The target is Holliday junction resolvase: MARQALVLTNRSKQKGTEFETRITNGLIEALGNEDIERRTLSGIHDRGDIAGVKLNGQRVVIECKNVATGKVLHLPQWVEEAQTEAKNDGALVGVVIHKRAGTTDPMKQWVSMTVADLVAILTGVPQ

The starting design is a 64-residue minibinder: QPPQQQQRQERAASIRRALLRRRARRAARRAARQQGQMPPQQQEELDADDDIADKGDNELLARL

Predicted structure:
Amino acid sequence: MARQALVLTNRSKQKGTEFETRITNGLIEALGNEDIERRTLSGIHDRGDIAGVKLNGQRVVIECKNVATGKVLHLPQWVEEAQTEAKNDGALVGVVIHKRAGTTDPMKQWVSMTVADLVAILTGVPQ
Amino acid sequence: QPPQQQQRQERAASIRRALLRRRARRAARRAARQQGQMPPQQQEELDADDDIADKGDNELLARL
């Protein structure tokens, strides 16, 4: 998925890892579930998946996006990617956790989804 | 309120053990990379990724 003109640098990779680690550890603490962890297997650097998040036994796919202040217009692409991954994995839902300027608190970062994703969460039925 | 405090302590201990196991796994993978034939630039990238992940995990460990 290297359609964007931006080529990741070492600093950009490091910032992405920092963001993903903060989100992962924030979720571990908030949910009390030590099985939550970053997916780093197979070197998929363009996907920041977090494994182990479930709702009533059903997987929740989480994509993380840590981009500099800039184009919010990538959101439809990010949400569609998360939904596609959820469908391919047989998960309940796929959501995007993305950077909120002005705070590093993982619990204050934005989560984006469509209304269908919210319905899936509220009903326990994939949409 | 012993049950609430006991549950909180047990959850913290479980999280601590998982973070320490994760740190140990990263260290083992780092050692294996140093003994393999991985290109030096790729090894540097993975080592930097491990350092950042360790820092984040250590920040949580300090709060537990």

The site spans a helical stretch of the target, including Lys13, Thr17, Thr21, Asn25 and Glu29, and the following loop, which carries Gly32, Glu34, Glu37 and Arg38. The binder's first helix mainly faces the loop, and its second lies along the helical stretch. All structures and binding effects here come from computation, not measurement. Each candidate is made from the working design, the best so far, and compared with it.

## Candidate 1

Binder Asp57 to Gln is set against the starting design, and its predicted binding is far inferior. Asp57, on the second helix, hydrogen-bonds to target Asn25. The variant has no reliable pose, but the longer, neutral Gln may disturb that bond.

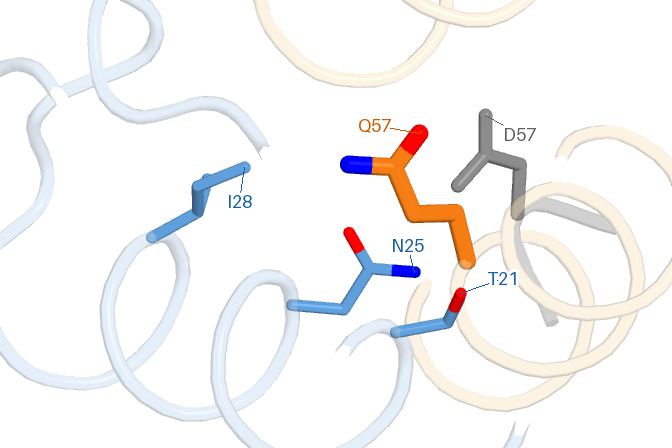
Asp57 to Gln, overlaid on the earlier pose, with the old side chain gray, the new one orange and target Thr21, Asn25 and Ile28 blue. In every panel, a dashed line is a polar contact in that particular model; only those that persist from model to model count as bonds in the text.

## Candidate 2

Binder Arg11 to Tyr, assessed against the target, gives a predicted loss in affinity. Arg11, on the first helix, rests on target Gly32. The new placement is uncertain; a rigid ring may fit poorly against the loop backbone.

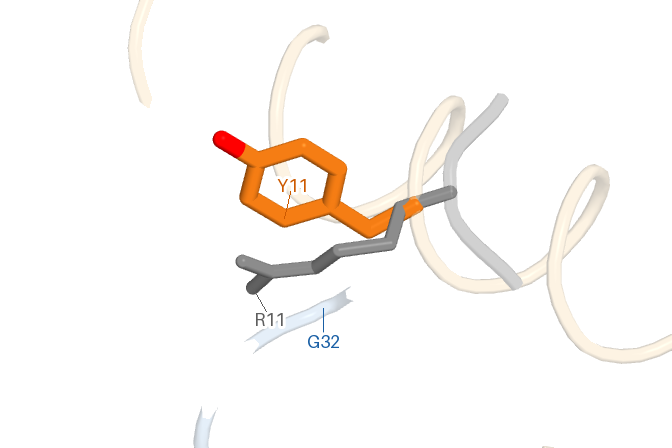
Arg11 to Tyr, beside target Gly32.

## Candidate 3

With binder Arg22 to Met and Ile52 to Val, binding is expected to be disfavoured. Arg22 hydrogen-bonds to the backbone of target Glu34 and Ile36 and forms a salt bridge with Glu37, chemistry that Met lacks. Binder Ile52 lies against target Gln14, Thr17 and Glu18. The new contacts are unresolved, and either mutation could be responsible.

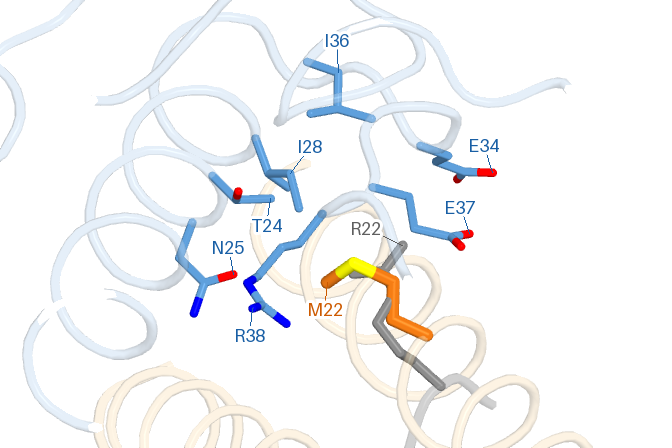
Arg22 to Met, with target residues including Glu34, Ile36 and Glu37.

## Candidate 4

I'd call binder Asp57 to Thr a heavy loser for predicted binding. No dependable pose shows whether the bond to target Asn25 survives. Since both Gln and the shorter Thr fare badly, Asp's charge or geometry probably matters.

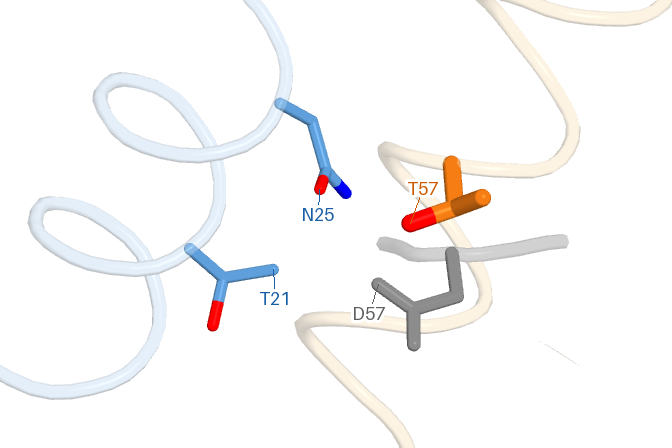
Asp57 to Thr, overlaid on the earlier pose near target Thr21 and Asn25.

## Candidate 5

Binder Glu10 to Gln with Leu46 to Asn is compared with the working design, and its computed binding is superior. Neither old residue holds a steady target contact, nor does Gln10, while Asn46 only grazes target Lys13. The contacts do not explain the gain, and neither mutation can take sole credit. Both are carried forward.

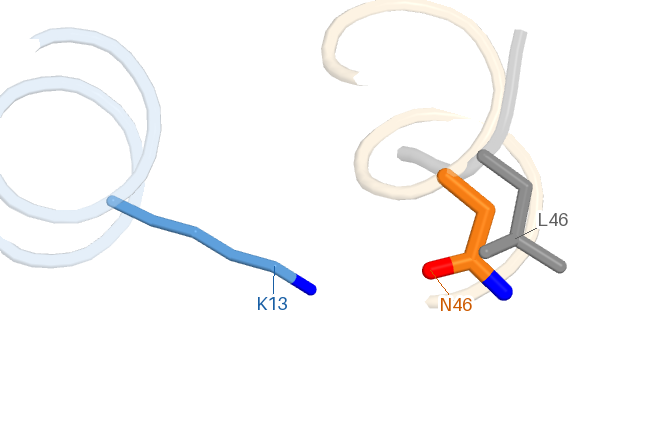
Leu46 to Asn, beside target Lys13.

## Candidate 6

Binder Ala18 to Arg with Ala53 to Gln gives a large loss in modelled affinity. Ala18 sits against target Glu34, and binder Ala53 just reaches target Thr21 and Arg38. The variant cannot be placed reliably; either larger side chain might crowd the interface.

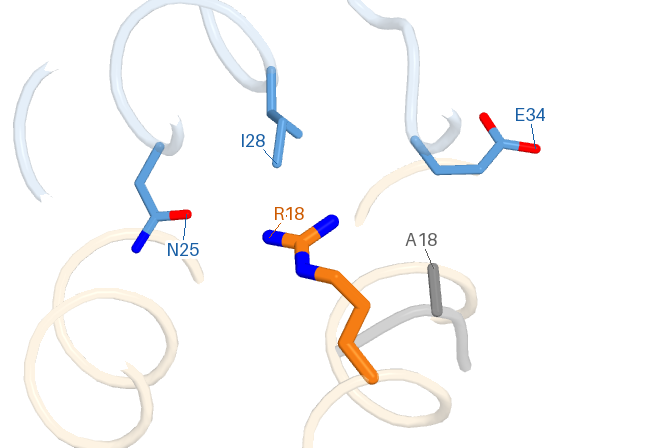
Ala18 to Arg, overlaid on the earlier pose near target Asn25, Ile28 and Glu34.

## Candidate 7

Under binder Ser14 to Arg, interaction with the target is predicted to be strongly favoured. In the working design, Ser14 on the first helix leans on target Glu34. Arg keeps that contact and adds a salt bridge to the same residue, so charge pairing is the likely source of the gain. Arg14 joins the working design.

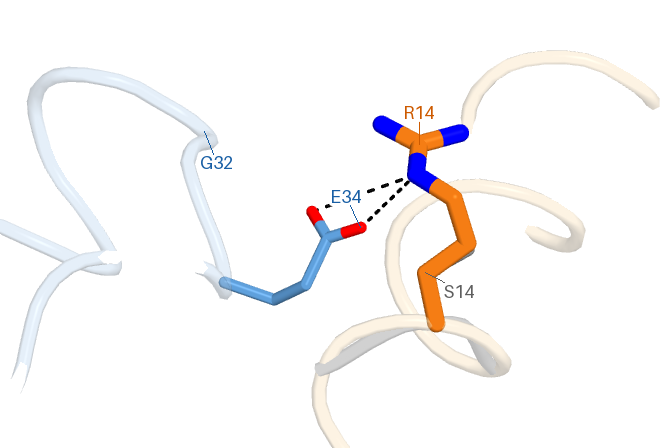
Ser14 to Arg, with target Gly32 and Glu34.

## Candidate 8

I'd call binder Asp49 to Gln a loser for predicted binding. Both residues pack against target Thr17 and hydrogen-bond to it, but only Asp forms a salt bridge with target Arg38. The negative charge appears to matter, and Asp49 stays.

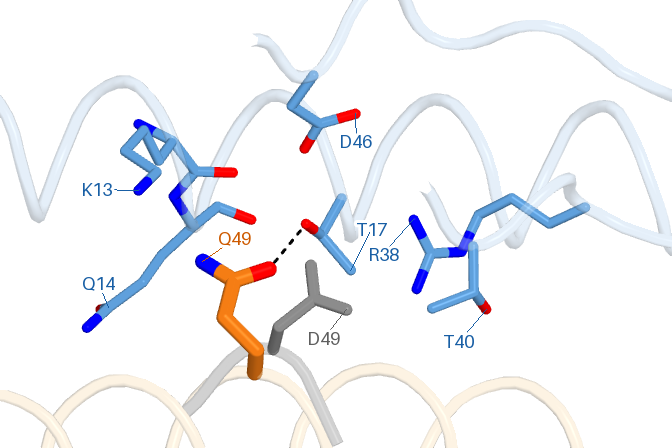
Asp49 to Gln, with target residues including Thr17 and Arg38.

## Candidate 9

Binder Arg11 to Gln is set against the working design, and its computed binding is about the same. Gln rests on target Gly32 as Arg does, suggesting that this contact needs no positive charge. Arg11 is retained.

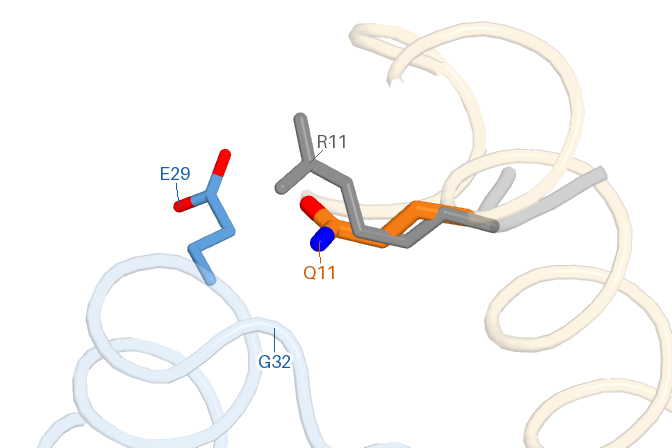
Arg11 to Gln, with target Glu29 and Gly32.

## Candidate 10

Binder Arg23 to Glu with Ile52 to Tyr brings a large predicted loss in affinity. Arg23 has no lasting target contact, whereas Ile52 fits against target Gln14, Thr17 and Glu18. Tyr may be too bulky there, but the pose is uncertain and the charge reversal could also contribute.

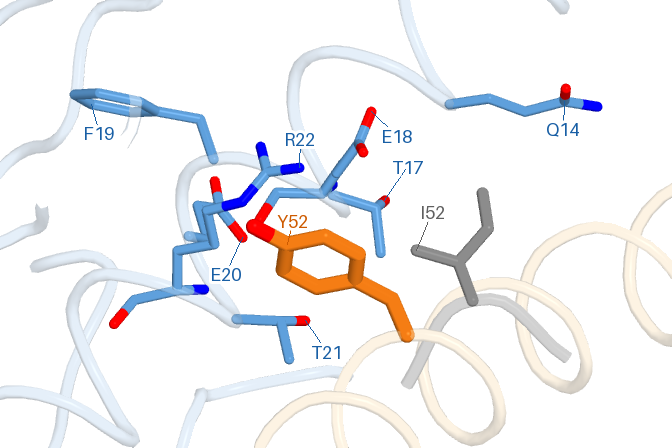
Ile52 to Tyr, overlaid on the earlier pose near target residues including Gln14, Thr17 and Glu18.

## Candidate 11

With binder Leu60 to Val, binding is expected to be strongly disfavoured. Leu60, late in the second helix, nestles against target Asn25 and Glu29. No clear pose emerges for Val, which may fall short of them and is also less suited to a helix.

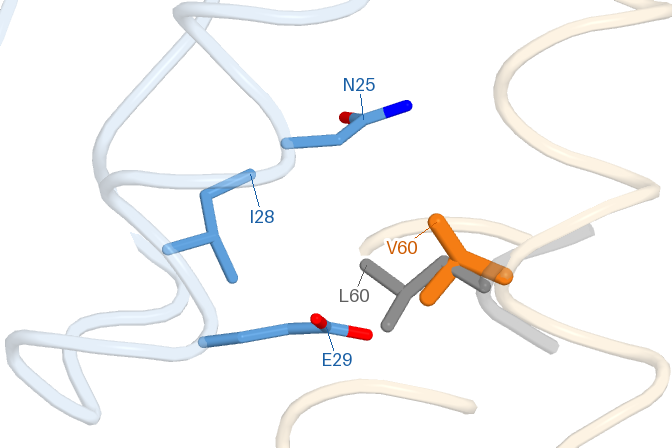
Leu60 to Val, with target Asn25, Ile28 and Glu29.

## Candidate 12

I'd call binder Ala18 to Arg with Leu19 to Ala a loser by a wide margin in modelled binding. Ala18 meets target Glu34 and binder Leu19 brushes target Asn25; their replacements cannot be located with confidence. Arg18 is common to this loss and that of candidate 6, which suggests crowding without isolating it.

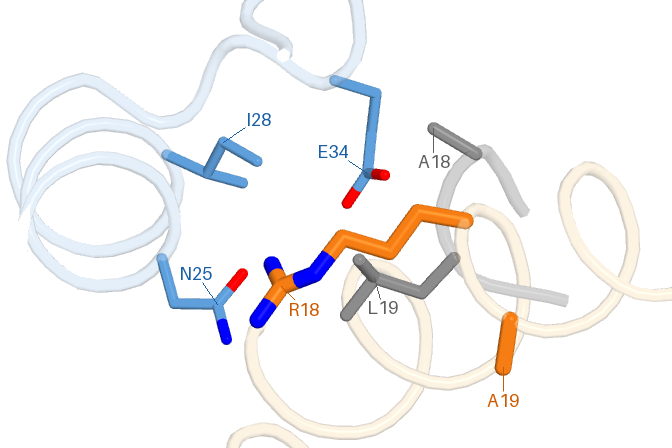
Ala18 to Arg and Leu19 to Ala, with target Asn25, Ile28 and Glu34.

## Candidate 13

Binder Ala53 to Gln alone is set against the working design, and its predicted binding is superior. Ala scarcely reaches target Thr21 and Arg38, while Gln hydrogen-bonds to both and packs against Thr21. The longer amide seems to fill a polar gap. This points to Arg18 as the problem in candidate 6, although the working design has since changed. Gln53 is kept.

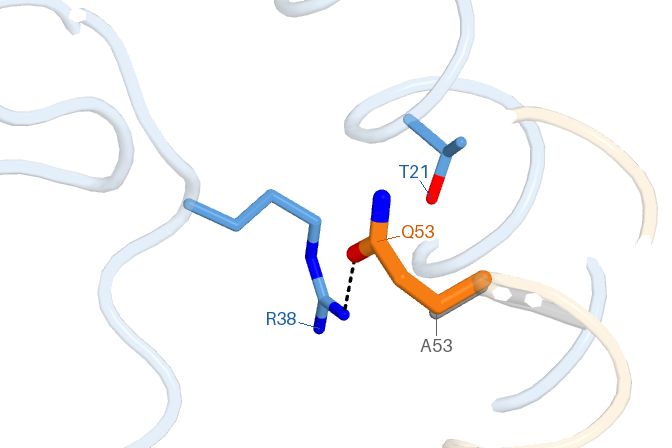
Ala53 to Gln, with target Thr21 and Arg38.

## Candidate 14

Binder Asn58 to Leu gives a large loss in computed affinity. Asn58, on the second helix, makes no consistent target contact, and the variant has no trustworthy pose. The contacts leave this result unexplained.

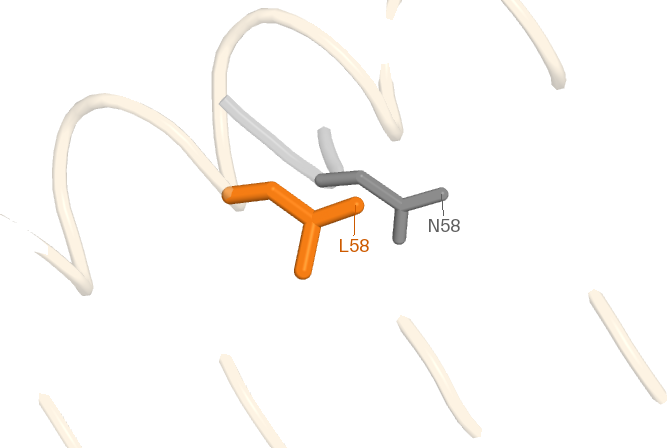
Asn58 to Leu, overlaid on the earlier pose, with no target residue close enough to draw.

## Candidate 15

Under binder Arg11 to Asp, binding is predicted to be essentially unaffected. Asp only skims target Gly32, where Arg packs. Even charge reversal is tolerated, so the loss with Tyr more plausibly reflects its shape. The working design keeps Arg11.

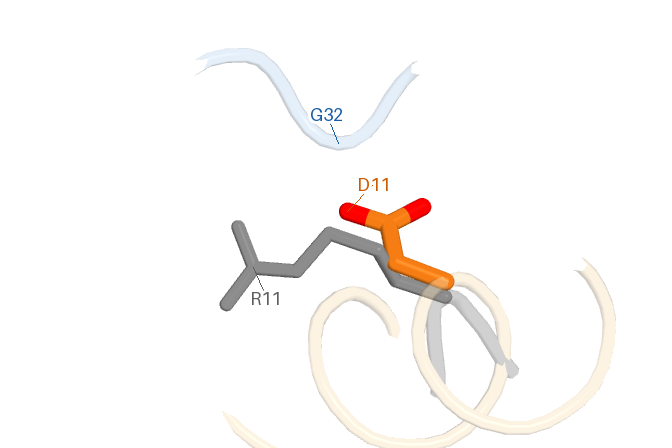
Arg11 to Asp, beside target Gly32.

## Candidate 16

I'd call binder Arg14 to Tyr a heavy loser for expected binding. Arg14 now hydrogen-bonds to the backbone of target Gly32, besides its packing and salt bridge with Glu34. The variant's pose is unresolved, but Tyr, like Ser, cannot form that bridge, which supports a role for positive charge.

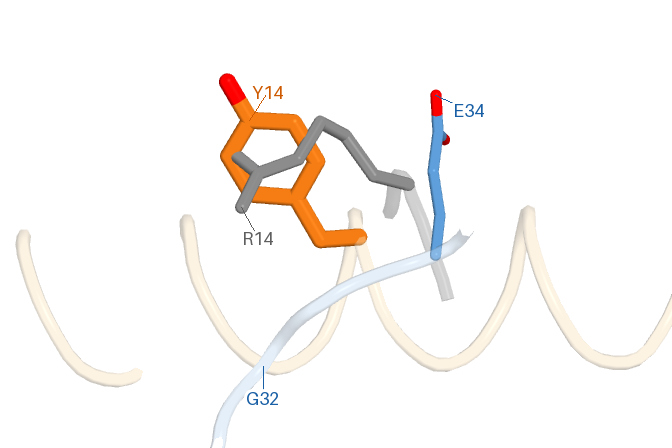
Arg14 to Tyr, with target Gly32 and Glu34.

## Candidate 17

Binder Ile52 to Val is compared with the working design, and its modelled binding is about equal. Val is one carbon smaller yet still lies against target Gln14, Thr17 and Glu18. Binder Arg22 to Met is thus the likelier cause of the loss in candidate 3, though the backgrounds differ. Ile52 stays.

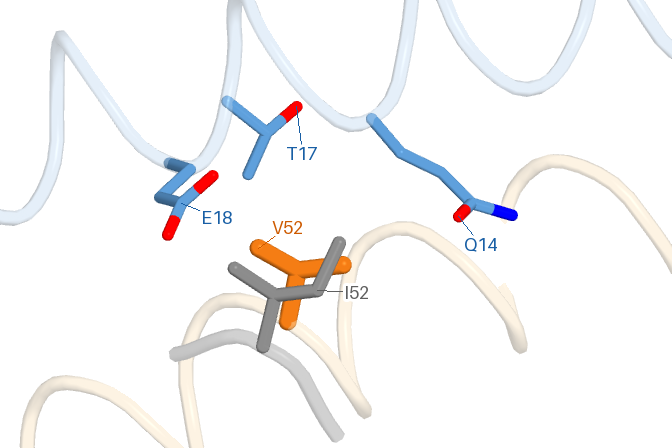
Ile52 to Val, with target Gln14, Thr17 and Glu18.

## The final design

The best design overall is candidate 13: QPPQQQQRQQRAARIRRALLRRRARRAARRAARQQGQMPPQQQEENDADDDIQDKGDNELLARL

It carries Glu10 to Gln, Ser14 to Arg, Leu46 to Asn and Ala53 to Gln. It is predicted to bind far better than the starting design, and its interface is modelled with confidence.

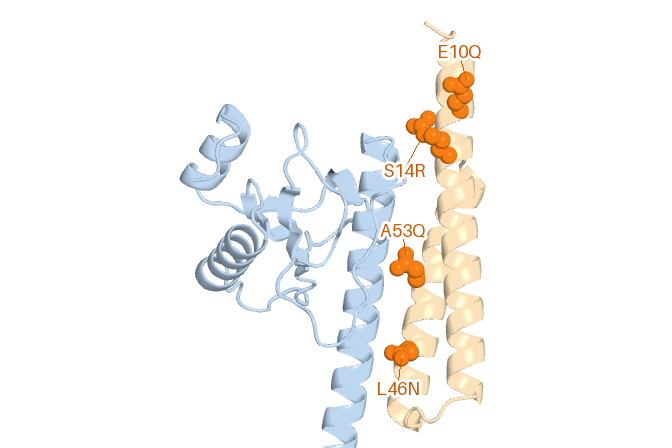
The final complex, with the target pale blue, the binder pale orange and the side chains that differ from the start as orange spheres.

## What this target wants

Along the target's acidic loop, the predictions favour long, positive side chains that can also donate hydrogen bonds to backbone. Binder Arg14 pairs with target Glu34, and binder Arg22 and Arg25 with target Glu37. Binder Ile15 and Ala18 add packing against target Ile28 and Glu34 respectively.

On the binder's second helix, they favour Asp49 for its charge opposite target Arg38, Gln53 for its reach to target Thr21 and Arg38, and Asp57 opposite target Asn25. Aliphatic packing comes from binder Leu60 and from Ile or Val at position 52. Toward the ends, binder Gln41 rests on target Leu6, while binder Glu45 and Arg63 form salt bridges with target Lys13 and Glu29 respectively. These end contacts, like those of binder Ile15 and Arg25, are untested by mutation.

In the binder, the predictions argue against neutralising Asp49 or Asp57, shortening Leu60 to Val, and placing Tyr at 11 or 14 or Leu at 58. Arg at 18, Met at 22 and Tyr at 52 also look unfavourable, though that evidence comes only from paired mutations.